Biochemist: The starting design is a 91-residue minibinder against the tail terminator protein of an unclassified Caudoviricetes phage.

Target: MTELDFLNFVTSKIAAHATLIQFDSSKIKYPNTEIDESNASNFVEILVTYYPGVKLNLKGNKRLFGCVTFRVVSSRDDGLADSVTLAQNFAACLSGLIDNGIVFDEFETKILNHTLSQTQTTTDIPYNQVNANVEFSYVR

Starting binder: SKRYRLYLFGEDGKPPKIYQDDDGWKLKYIGKVDDEELKEAGEFVLNFMKKRAAEYEEISEEEMEEIAEELMEKVEEKFGDDFELSVIEEQ

A model of the two together, with the target as the first chain:
């Protein structure tokens, strides 16, 4: 399995899940695509990152390790519960899955809150960011 | 300080994950694991790391390679040669 094969697999799974839950596909940012983040309310960003750390593969083929991140942004603090639910709902389509030689771990959630540091600026709008992370591996 | 994760891959694809947290070395499975040999091998790796890693305050990349090679020799001796080990440095 190549990096491109993996990307196509993950993208297809996410697109199918978005259709199933009737999520607005125009609010999904897939890897290597861009959306207008200046209207960064209620979008889901998909990040695929390969780990650059020391990897030792003993008695086997070269295995790649990485993480699929579902980044959900809400433009207001009172949207936090919905953002957590959405991030976890998307991550659930991969979480714990073993398919096509790919091993996905259980998702983990990280919540980041962004608040105004100065009341004098209007460019920094408070928002919540929720990352649901699904680690993966496969043999290249 | 450098931390590591180890994955022990068997015939069927639910590898035990052996990792470090603030409380020491831990073992985690992806969901329910039915393979008793894989579970025994995972516990063996966990116990080996608990003892062997206690000799170090911080494990260098070279030291981790030596530990991993020693570990796999013992896994092969006890469980046969159907297992693969992957080691990842935490970022």
């Amino acid at each position: 399995m190549t990096e491109l094969d993996f990307l196509n697999f993950v993208t297809s799974k996410i697109a199918a899940h978005a259709t199933l839950i009737q999520f607005d596909s125009s609010k999904i940012k897939y890897p290597n695509t861009e959306i207008d983040e200046s209207n960064a309310s209620n979008f889901v960003e998909i990040l695929v990152t390969y780990y650059p750390g020391v990897k030792l593969n003993l008695k086997g083929n070269k295995r790649l390790f990485g993480c699929v991140t579902f980044r959900v942004v809400s433009s207001r603090d009172d949207g936090l519960a919905d953002s957590v639910t959405l991030a976890q709902n998307f991550a659930a389509c991969l979480s714990g899955l073993i398919d096509n030689g790919i091993v996905f771990d259980e998702f983990e959630t990280k919540i980041l809150n962004h608040t105004l540091s100065q009341t004098q600026t209007t460019t920094d709008i408070p928002y919540n960011q929720v990352n649901a992370n699904v680690e993966f591996s496969y043999v290249r | 300080s450098k931390r590591y994760r180890l994955y022990l891959f068997g015939e069927d694809g639910k590898p035990p994950k052996i990792y470090q947290d603030d409380d020491g070395w831990k073992l985690k499975y992806i969901g329910k694991v039915d393979d008793e040999e894989l579970k025994e091998a995972g516990e063996f790796v966990l116990n080996f790391m608990k003892k062997r890693a206690a000799e170090y305050e911080e494990i260098s990349e070279e030291e981790m390679e030596e530990i991993a090679e020693e570990l796999m020799e013992k896994v092969e001796e006890k469980f046969g040669d159907d297992f693969e080990l992957s080691v990842i440095e935490e970022q």

How does it sit?

Structural biologist: Every structure and outcome here is a computational prediction, judged at the binding interface, with nothing measured. The binder's fourth strand pairs with a target strand, L85 and V87 making backbone hydrogen bonds to target L58 and L56. Binder Y7, F9, S86 and I88 gather around target F65, while binder K17 forms salt bridges with target D105 and E135.

Biochemist: The first trial is E61L+L85S+V87M+I88K. Binder E61 has no steady contact, while L85, V87 and I88 rest on target L58, L56 and F65. Predicted gain, loss, or wash?

Structural biologist: A large loss, with no reliable placement of the binder. Disturbing so much of the fourth strand's hydrophobic surface probably undermines the pairing.

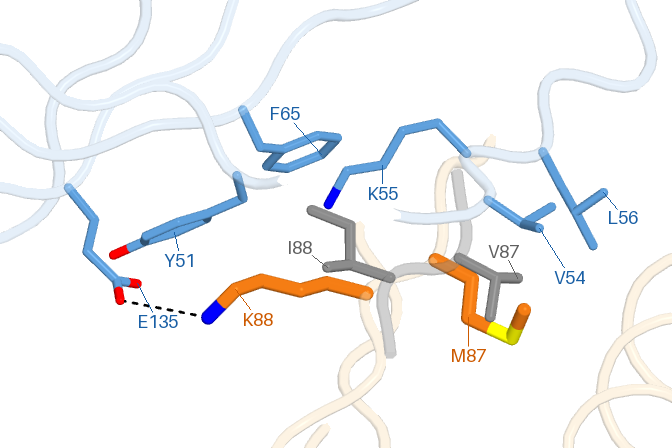
I88K and V87M near target K55, L56 and F65, with old side chains gray, new ones orange and target residues blue. Throughout, dashed lines are the polar contacts of just the one model drawn; a bond that most other predictions lack is treated as absent in the text.

Biochemist: Binder F9 lies against target R63 and F65, and binder F83 grazes target K59. Is F9T+F83D modelled as better, worse, or equivalent?

Structural biologist: Worse. T9 keeps target R63 but loses F65, and binder D83 remains peripheral. Threonine may be too small to replace the aromatic ring.

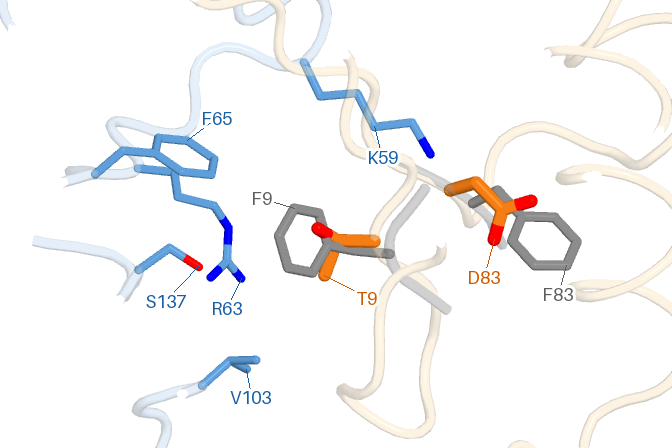
F9T and F83D with target K59, R63 and F65.

Biochemist: Binder I30 touches target G96 and D105, and binder E69 brushes target L58. True or false: I30L+E69K would boost predicted affinity.

Structural biologist: False; it stays about level. L30 retains target D105, and binder K14 picks up target G96, perhaps compensating. The starting design remains the current lead.

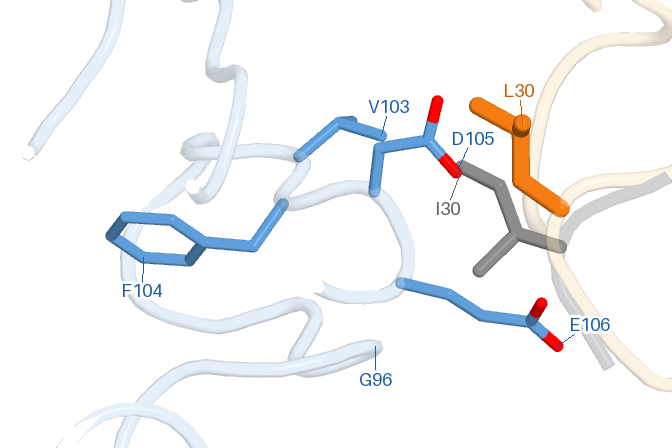
I30L with target G96, V103 and D105.

Biochemist: Does F9M+E76V enhance modelled binding? It replaces the ring on target R63 and F65, and a glutamate bridging to target K59.

Structural biologist: No, it reduces it. M9 reaches only target R63, and V76 has no steady partner. The previous trial sheds the same salt bridge without a net cost, so losing target F65 is the likelier cause.

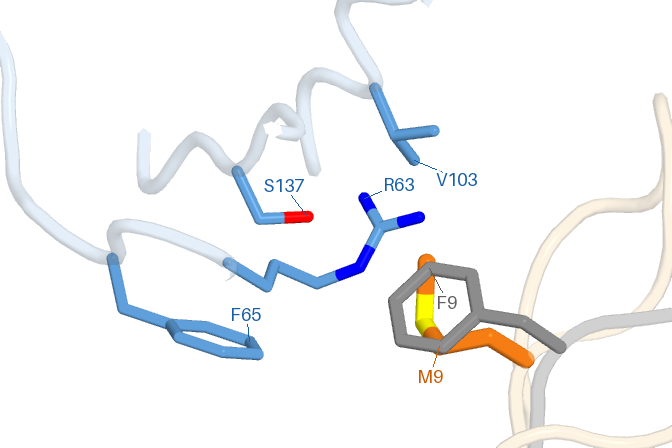
F9M with target R63 and F65.

Biochemist: Is I30V+A68L+E84D+E89K expected to increase affinity? I30 meets target G96 and D105, and E84 meets target K59 and G60. Binder A68 and E89 only skim the surface.

Structural biologist: No; a decrease is expected. D84 gains hydrogen bonds around target N57 and N61, and L68 settles on target L56. But V30 hardly reaches the target, and K89 approaches the positive target K55, which may outweigh those gains.

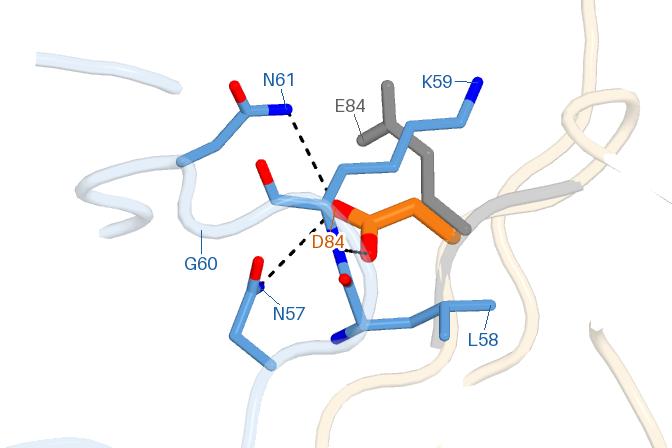
E84D with target N57, K59 and N61.

Biochemist: Is binding predicted to be better with E84D+S86I? E84 sits on target K59 and G60, while S86 hydrogen-bonds to target N57 and touches F65.

Structural biologist: No, worse. D84 keeps target K59, and I86 contacts target N57, R63 and F65, but its side chain cannot hydrogen-bond. Binder L85 also loses its backbone bond to target L58, suggesting a disturbed strand pairing.

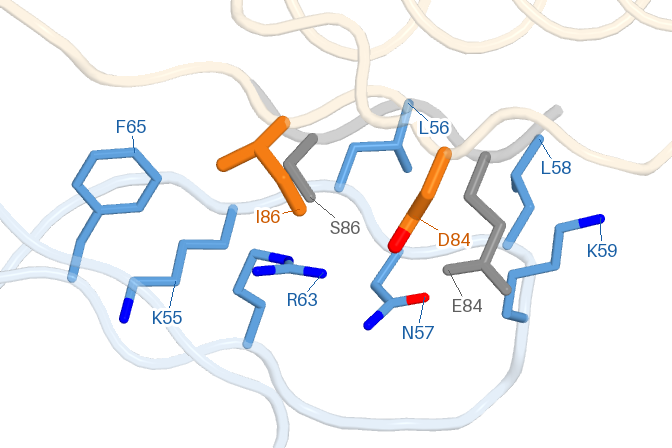
S86I and E84D with target N57, K59, R63 and F65.

Biochemist: Quick check on E76L+F83L, where E76 bridges to target K59 and F83 just grazes it: predicted gain, loss, or wash?

Structural biologist: Gain, and this becomes the current lead. Neither leucine makes a substantial target contact. Elsewhere, binder F9 adds target V103, binder A68 meets target L56, and binder E84 hydrogen-bonds to target N57. The benefit may come indirectly from a resettled interface.

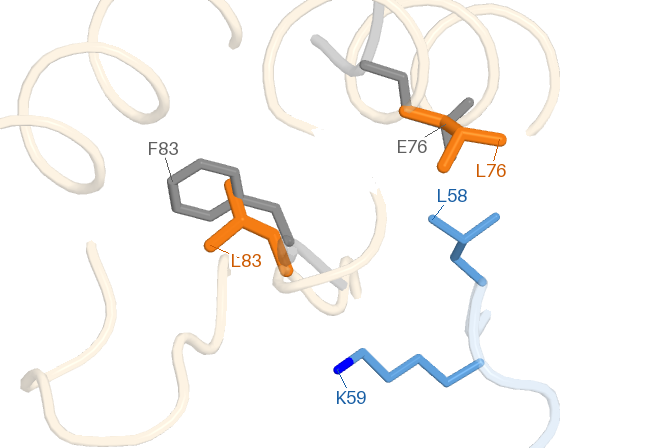
E76L and F83L with target L58 and K59.

Biochemist: Evaluate P15S+I30L+M49I: better, worse, or equivalent in the prediction? P15 touches target V103, I30 touches target D105, and M49, in the first helix, has no steady contact.

Structural biologist: Better, so all three edits join the current lead. S15 releases target V103, L30 covers both V103 and D105, and binder K28 gains a salt bridge to target D105. I30L appeared earlier in a neutral trial, so its value may depend on its surroundings.

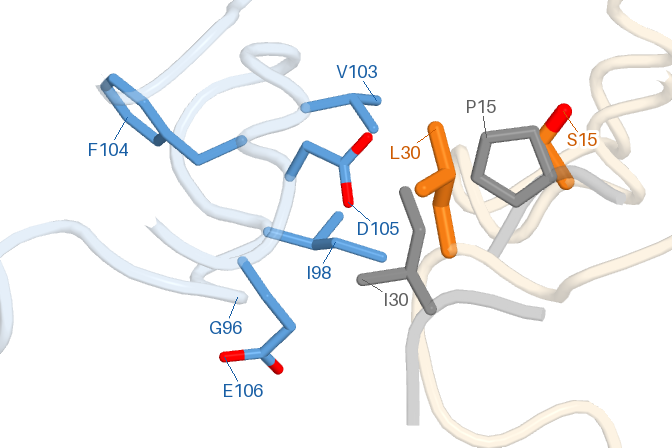
I30L and P15S with target I98, V103 and D105.

Biochemist: Binder R5 pairs with target E135, and binder E69 brushes target L56 and L58. True or false: R5E+E69K would raise computed affinity.

Structural biologist: False; it is roughly unchanged, so the current lead stands. E5 faces a like charge, and binder L85 and S86 lose hydrogen bonds. New packing, including binder V75 on target L58, may offset that.

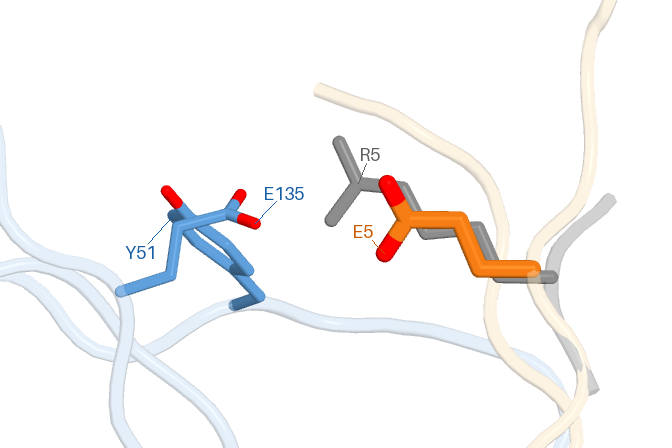
R5E with target Y51 and E135.

Biochemist: Binder K17 bridges to target D105 and E135. Binder E84 now hydrogen-bonds to target N57 and N61 and bridges to R63. Does K17F+E84Q enhance predicted binding?

Structural biologist: No, it reduces it sharply. F17 finds no steady partner, and Q84 hydrogen-bonds to target N57 and R63 without the charge pairing. The backbone bonds to target L56 and L58 go too. Either lost charge could be responsible.

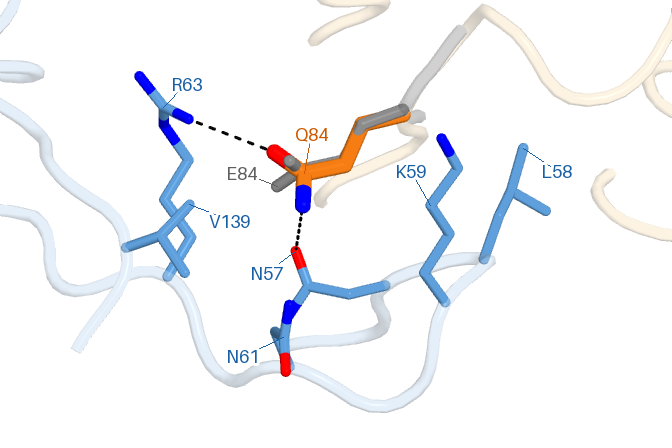
E84Q with target N57, N61 and R63.

Biochemist: Is F9L+G13A+E69L+L85V expected to increase affinity? F9 spans target R63, F65 and V103, and L85 bonds to the backbone of target L58. Binder G13 and E69 make only glancing contacts.

Structural biologist: No; a large decrease is expected. V85 keeps the backbone bond, and A13 and L69 add packing, but L9 holds only target R63. Removing the ring again looks costly, though it isn't isolated here.

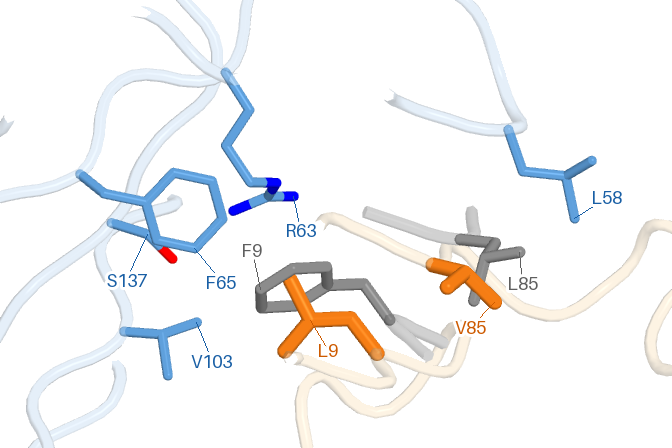
F9L and L85V with target L58, R63, F65 and V103.

Biochemist: Does the modelled binder do better with E84V+S86V? Both original residues hydrogen-bond to target N57, and E84 also engages target N61 and R63.

Structural biologist: No, far worse. The valines rest on target K59 and F65, but those polar interactions vanish, along with the backbone bond to target L58. This patch seems to need polar partners.

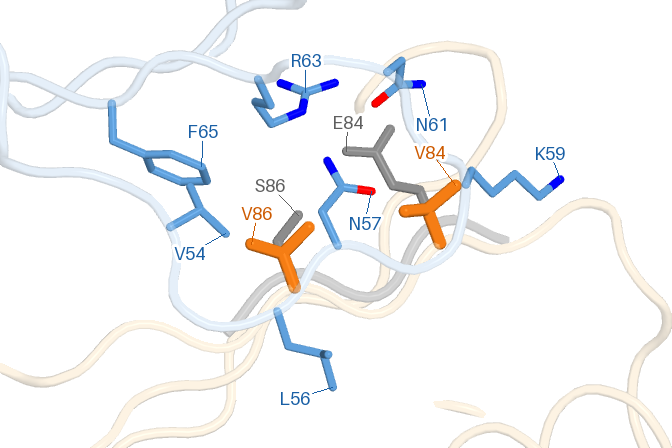
E84V and S86V with target N57, N61, R63 and F65.

Biochemist: Take Y7P+F9A+D12E+E69L. Y7 and F9 both lean on target F65, while D12 skims target I98 and E69 skims target L56 and L58. Computed gain, loss, or wash?

Structural biologist: A heavy loss, and no dependable bound arrangement emerges. Proline probably disrupts the first strand, and both rings that met target F65 are gone.

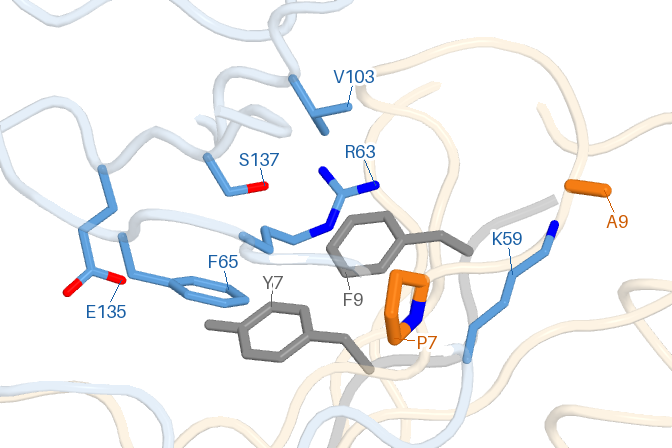
F9A and Y7P near target R63, F65 and V103, with the variant laid onto the earlier design's pose.

Biochemist: How is R5E+G10A+E61V+E69K predicted to compare: better, worse, or equivalent? R5 bridges to target E135, and E61 now bridges to target K55. Binder G10 has no steady contact, and E69 only faint ones.

Structural biologist: Better, making this the current lead. V61 lies against target V54, A10 has no steady contact, and E5 still faces target E135. Since R5E+E69K alone is neutral, the gain probably involves G10A, E61V or both. Alanine might steady the strand, while valine supplies hydrophobic contact.

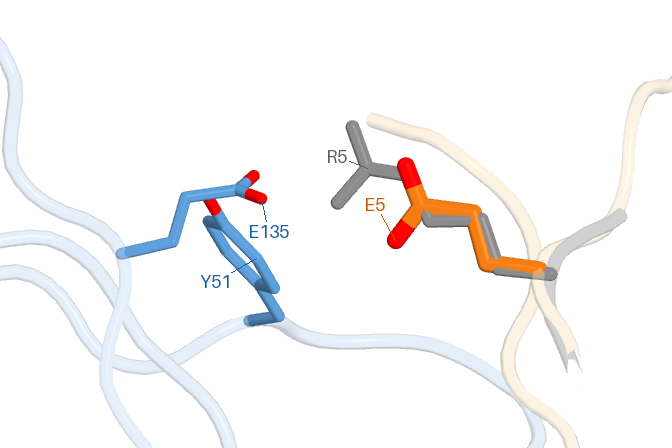
R5E beside target Y51 and E135.

Biochemist: True or false: Y7I+F9W+K14Y+M64V would boost predicted affinity. Y7 and F9 share target F65, while K14 and M64 lightly touch target I98 and L56, respectively.

Structural biologist: False; it falls steeply. I7 keeps target F65, but W9 leaves it for target K55, N61, R63 and V139. The binder shifts, its fourth strand now pairing with target L56 and V54. Tryptophan may be too bulky for the original arrangement.

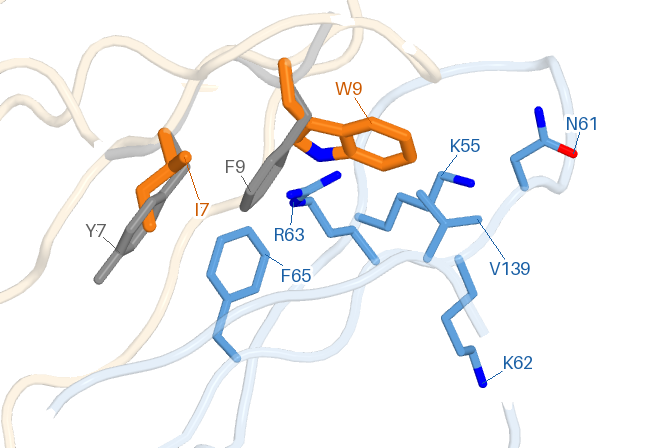
F9W and Y7I near target K55, N61, R63 and F65, with the old binder laid onto the new pose.

Biochemist: Does K14R+L30G+E84D+I88R enhance computed binding? K14 grazes target I98, L30 covers target V103 and D105, E84 engages target N57, N61 and R63, and I88 touches target K55 and F65.

Structural biologist: No, it reduces it. R88 contacts target Y51 and F65, but G30 offers no packing and D84 lacks the bridge to target R63. Binder K17 also loses target D105. The shortened side chains are plausible causes.

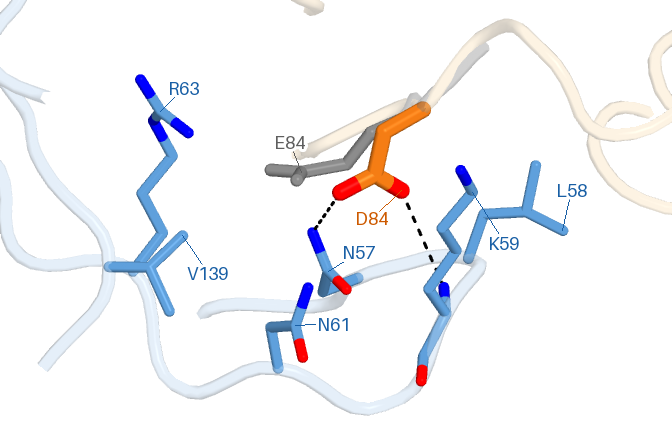
E84D with target N57, K59 and R63.

Biochemist: Is an affinity increase expected from K14I+V61F+Q91L? K14 skims target I98, V61 rests on target V54, and the terminal Q91 on target Y51.

Structural biologist: No; a large decrease is expected. I14 and F61 keep the same partners, and L91 moves to target P52. These modest contact changes don't explain the size of the drop.

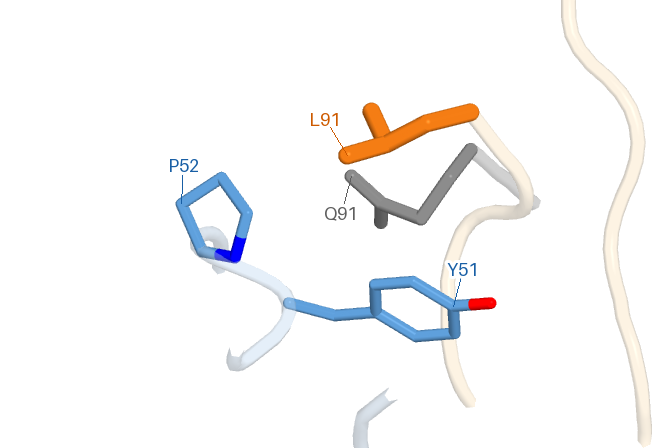
Q91L with target Y51 and P52.

Biochemist: Does L30N+E84R bind better in the prediction? L30 sits on target V103 and D105, and E84 has its polar network, including target R63.

Structural biologist: No, far worse, and the binder's position becomes uncertain. Arginine could repel target R63, while asparagine would give up leucine's hydrophobic packing.

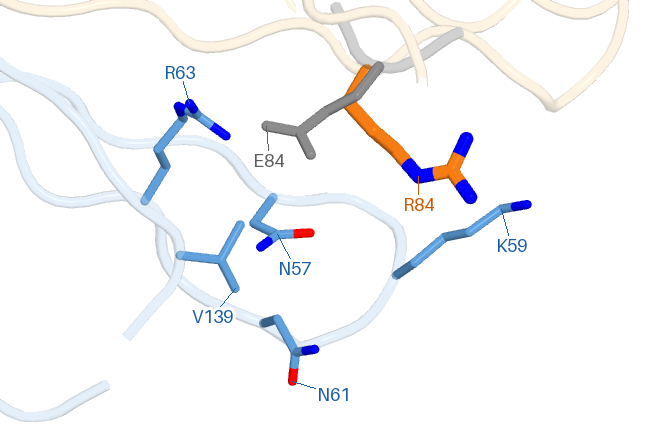
E84R with target N57, K59, N61 and R63.

Biochemist: And E65D+E84Q+V87P: predicted gain, loss, or wash? Binder E65 and V87 both touch target L56, V87 also through a backbone bond, and E84 bridges to target R63.

Structural biologist: A large loss, with no trustworthy complex to inspect. Proline lacks the backbone amide hydrogen used in strand pairing, which makes V87P a suspect alongside the neutralized E84.

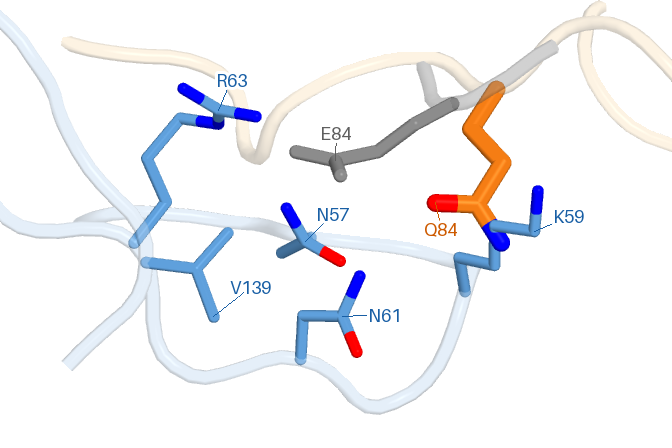
E84Q near target N57, N61 and R63, with the variant laid onto the earlier design's pose.

Biochemist: Where does that leave the design?

Structural biologist: The overall best carries E76L+F83L, P15S+I30L+M49I and R5E+G10A+E61V+E69K. It is predicted to be far better than the start, with a confidently modelled interface.

Final binder: SKRYELYLFAEDGKSPKIYQDDDGWKLKYLGKVDDEELKEAGEFVLNFIKKRAAEYEEISVEEMEEIAKELMEKVLEKFGDDLELSVIEEQ

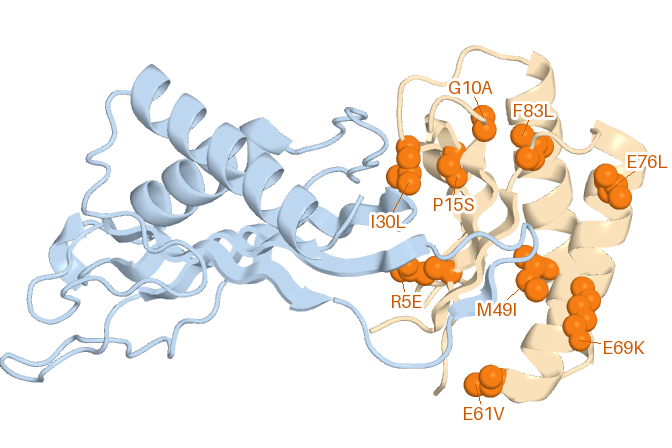
The whole final complex, with the target pale blue, the binder pale orange and side chains that differ from the start as orange spheres.

Biochemist: So what does this target want from a binder?

Structural biologist: The predictions favor a strand that pairs with target L56 and L58 through binder V87 and L85, with Y7, F9 and I88 enclosing target F65. Phenylalanine seems the best fit at binder position 9, since every variant with a smaller, more flexible or bulkier residue there fares worse.

Beside that hydrophobic center, they favor polar partners: glutamate at binder position 84 for target N57, N61 and R63, a small hydroxyl side chain at 86 for target N57, and lysine at 17 for target D105 and E135. Toward the edges, leucine at binder position 30 and valine at 61 suit target V103 and V54. Not every salt bridge is needed, as the best design does without those from binder R5, E61 and E76.

The edits come in groups, so these individual preferences remain inferences. Still, the predictions argue against prolines in the contacting strands, against removing the ring at binder position 9 or the charges at 17 and 84, and against trading the hydrogen bonds at 84 and 86 for hydrophobic bulk.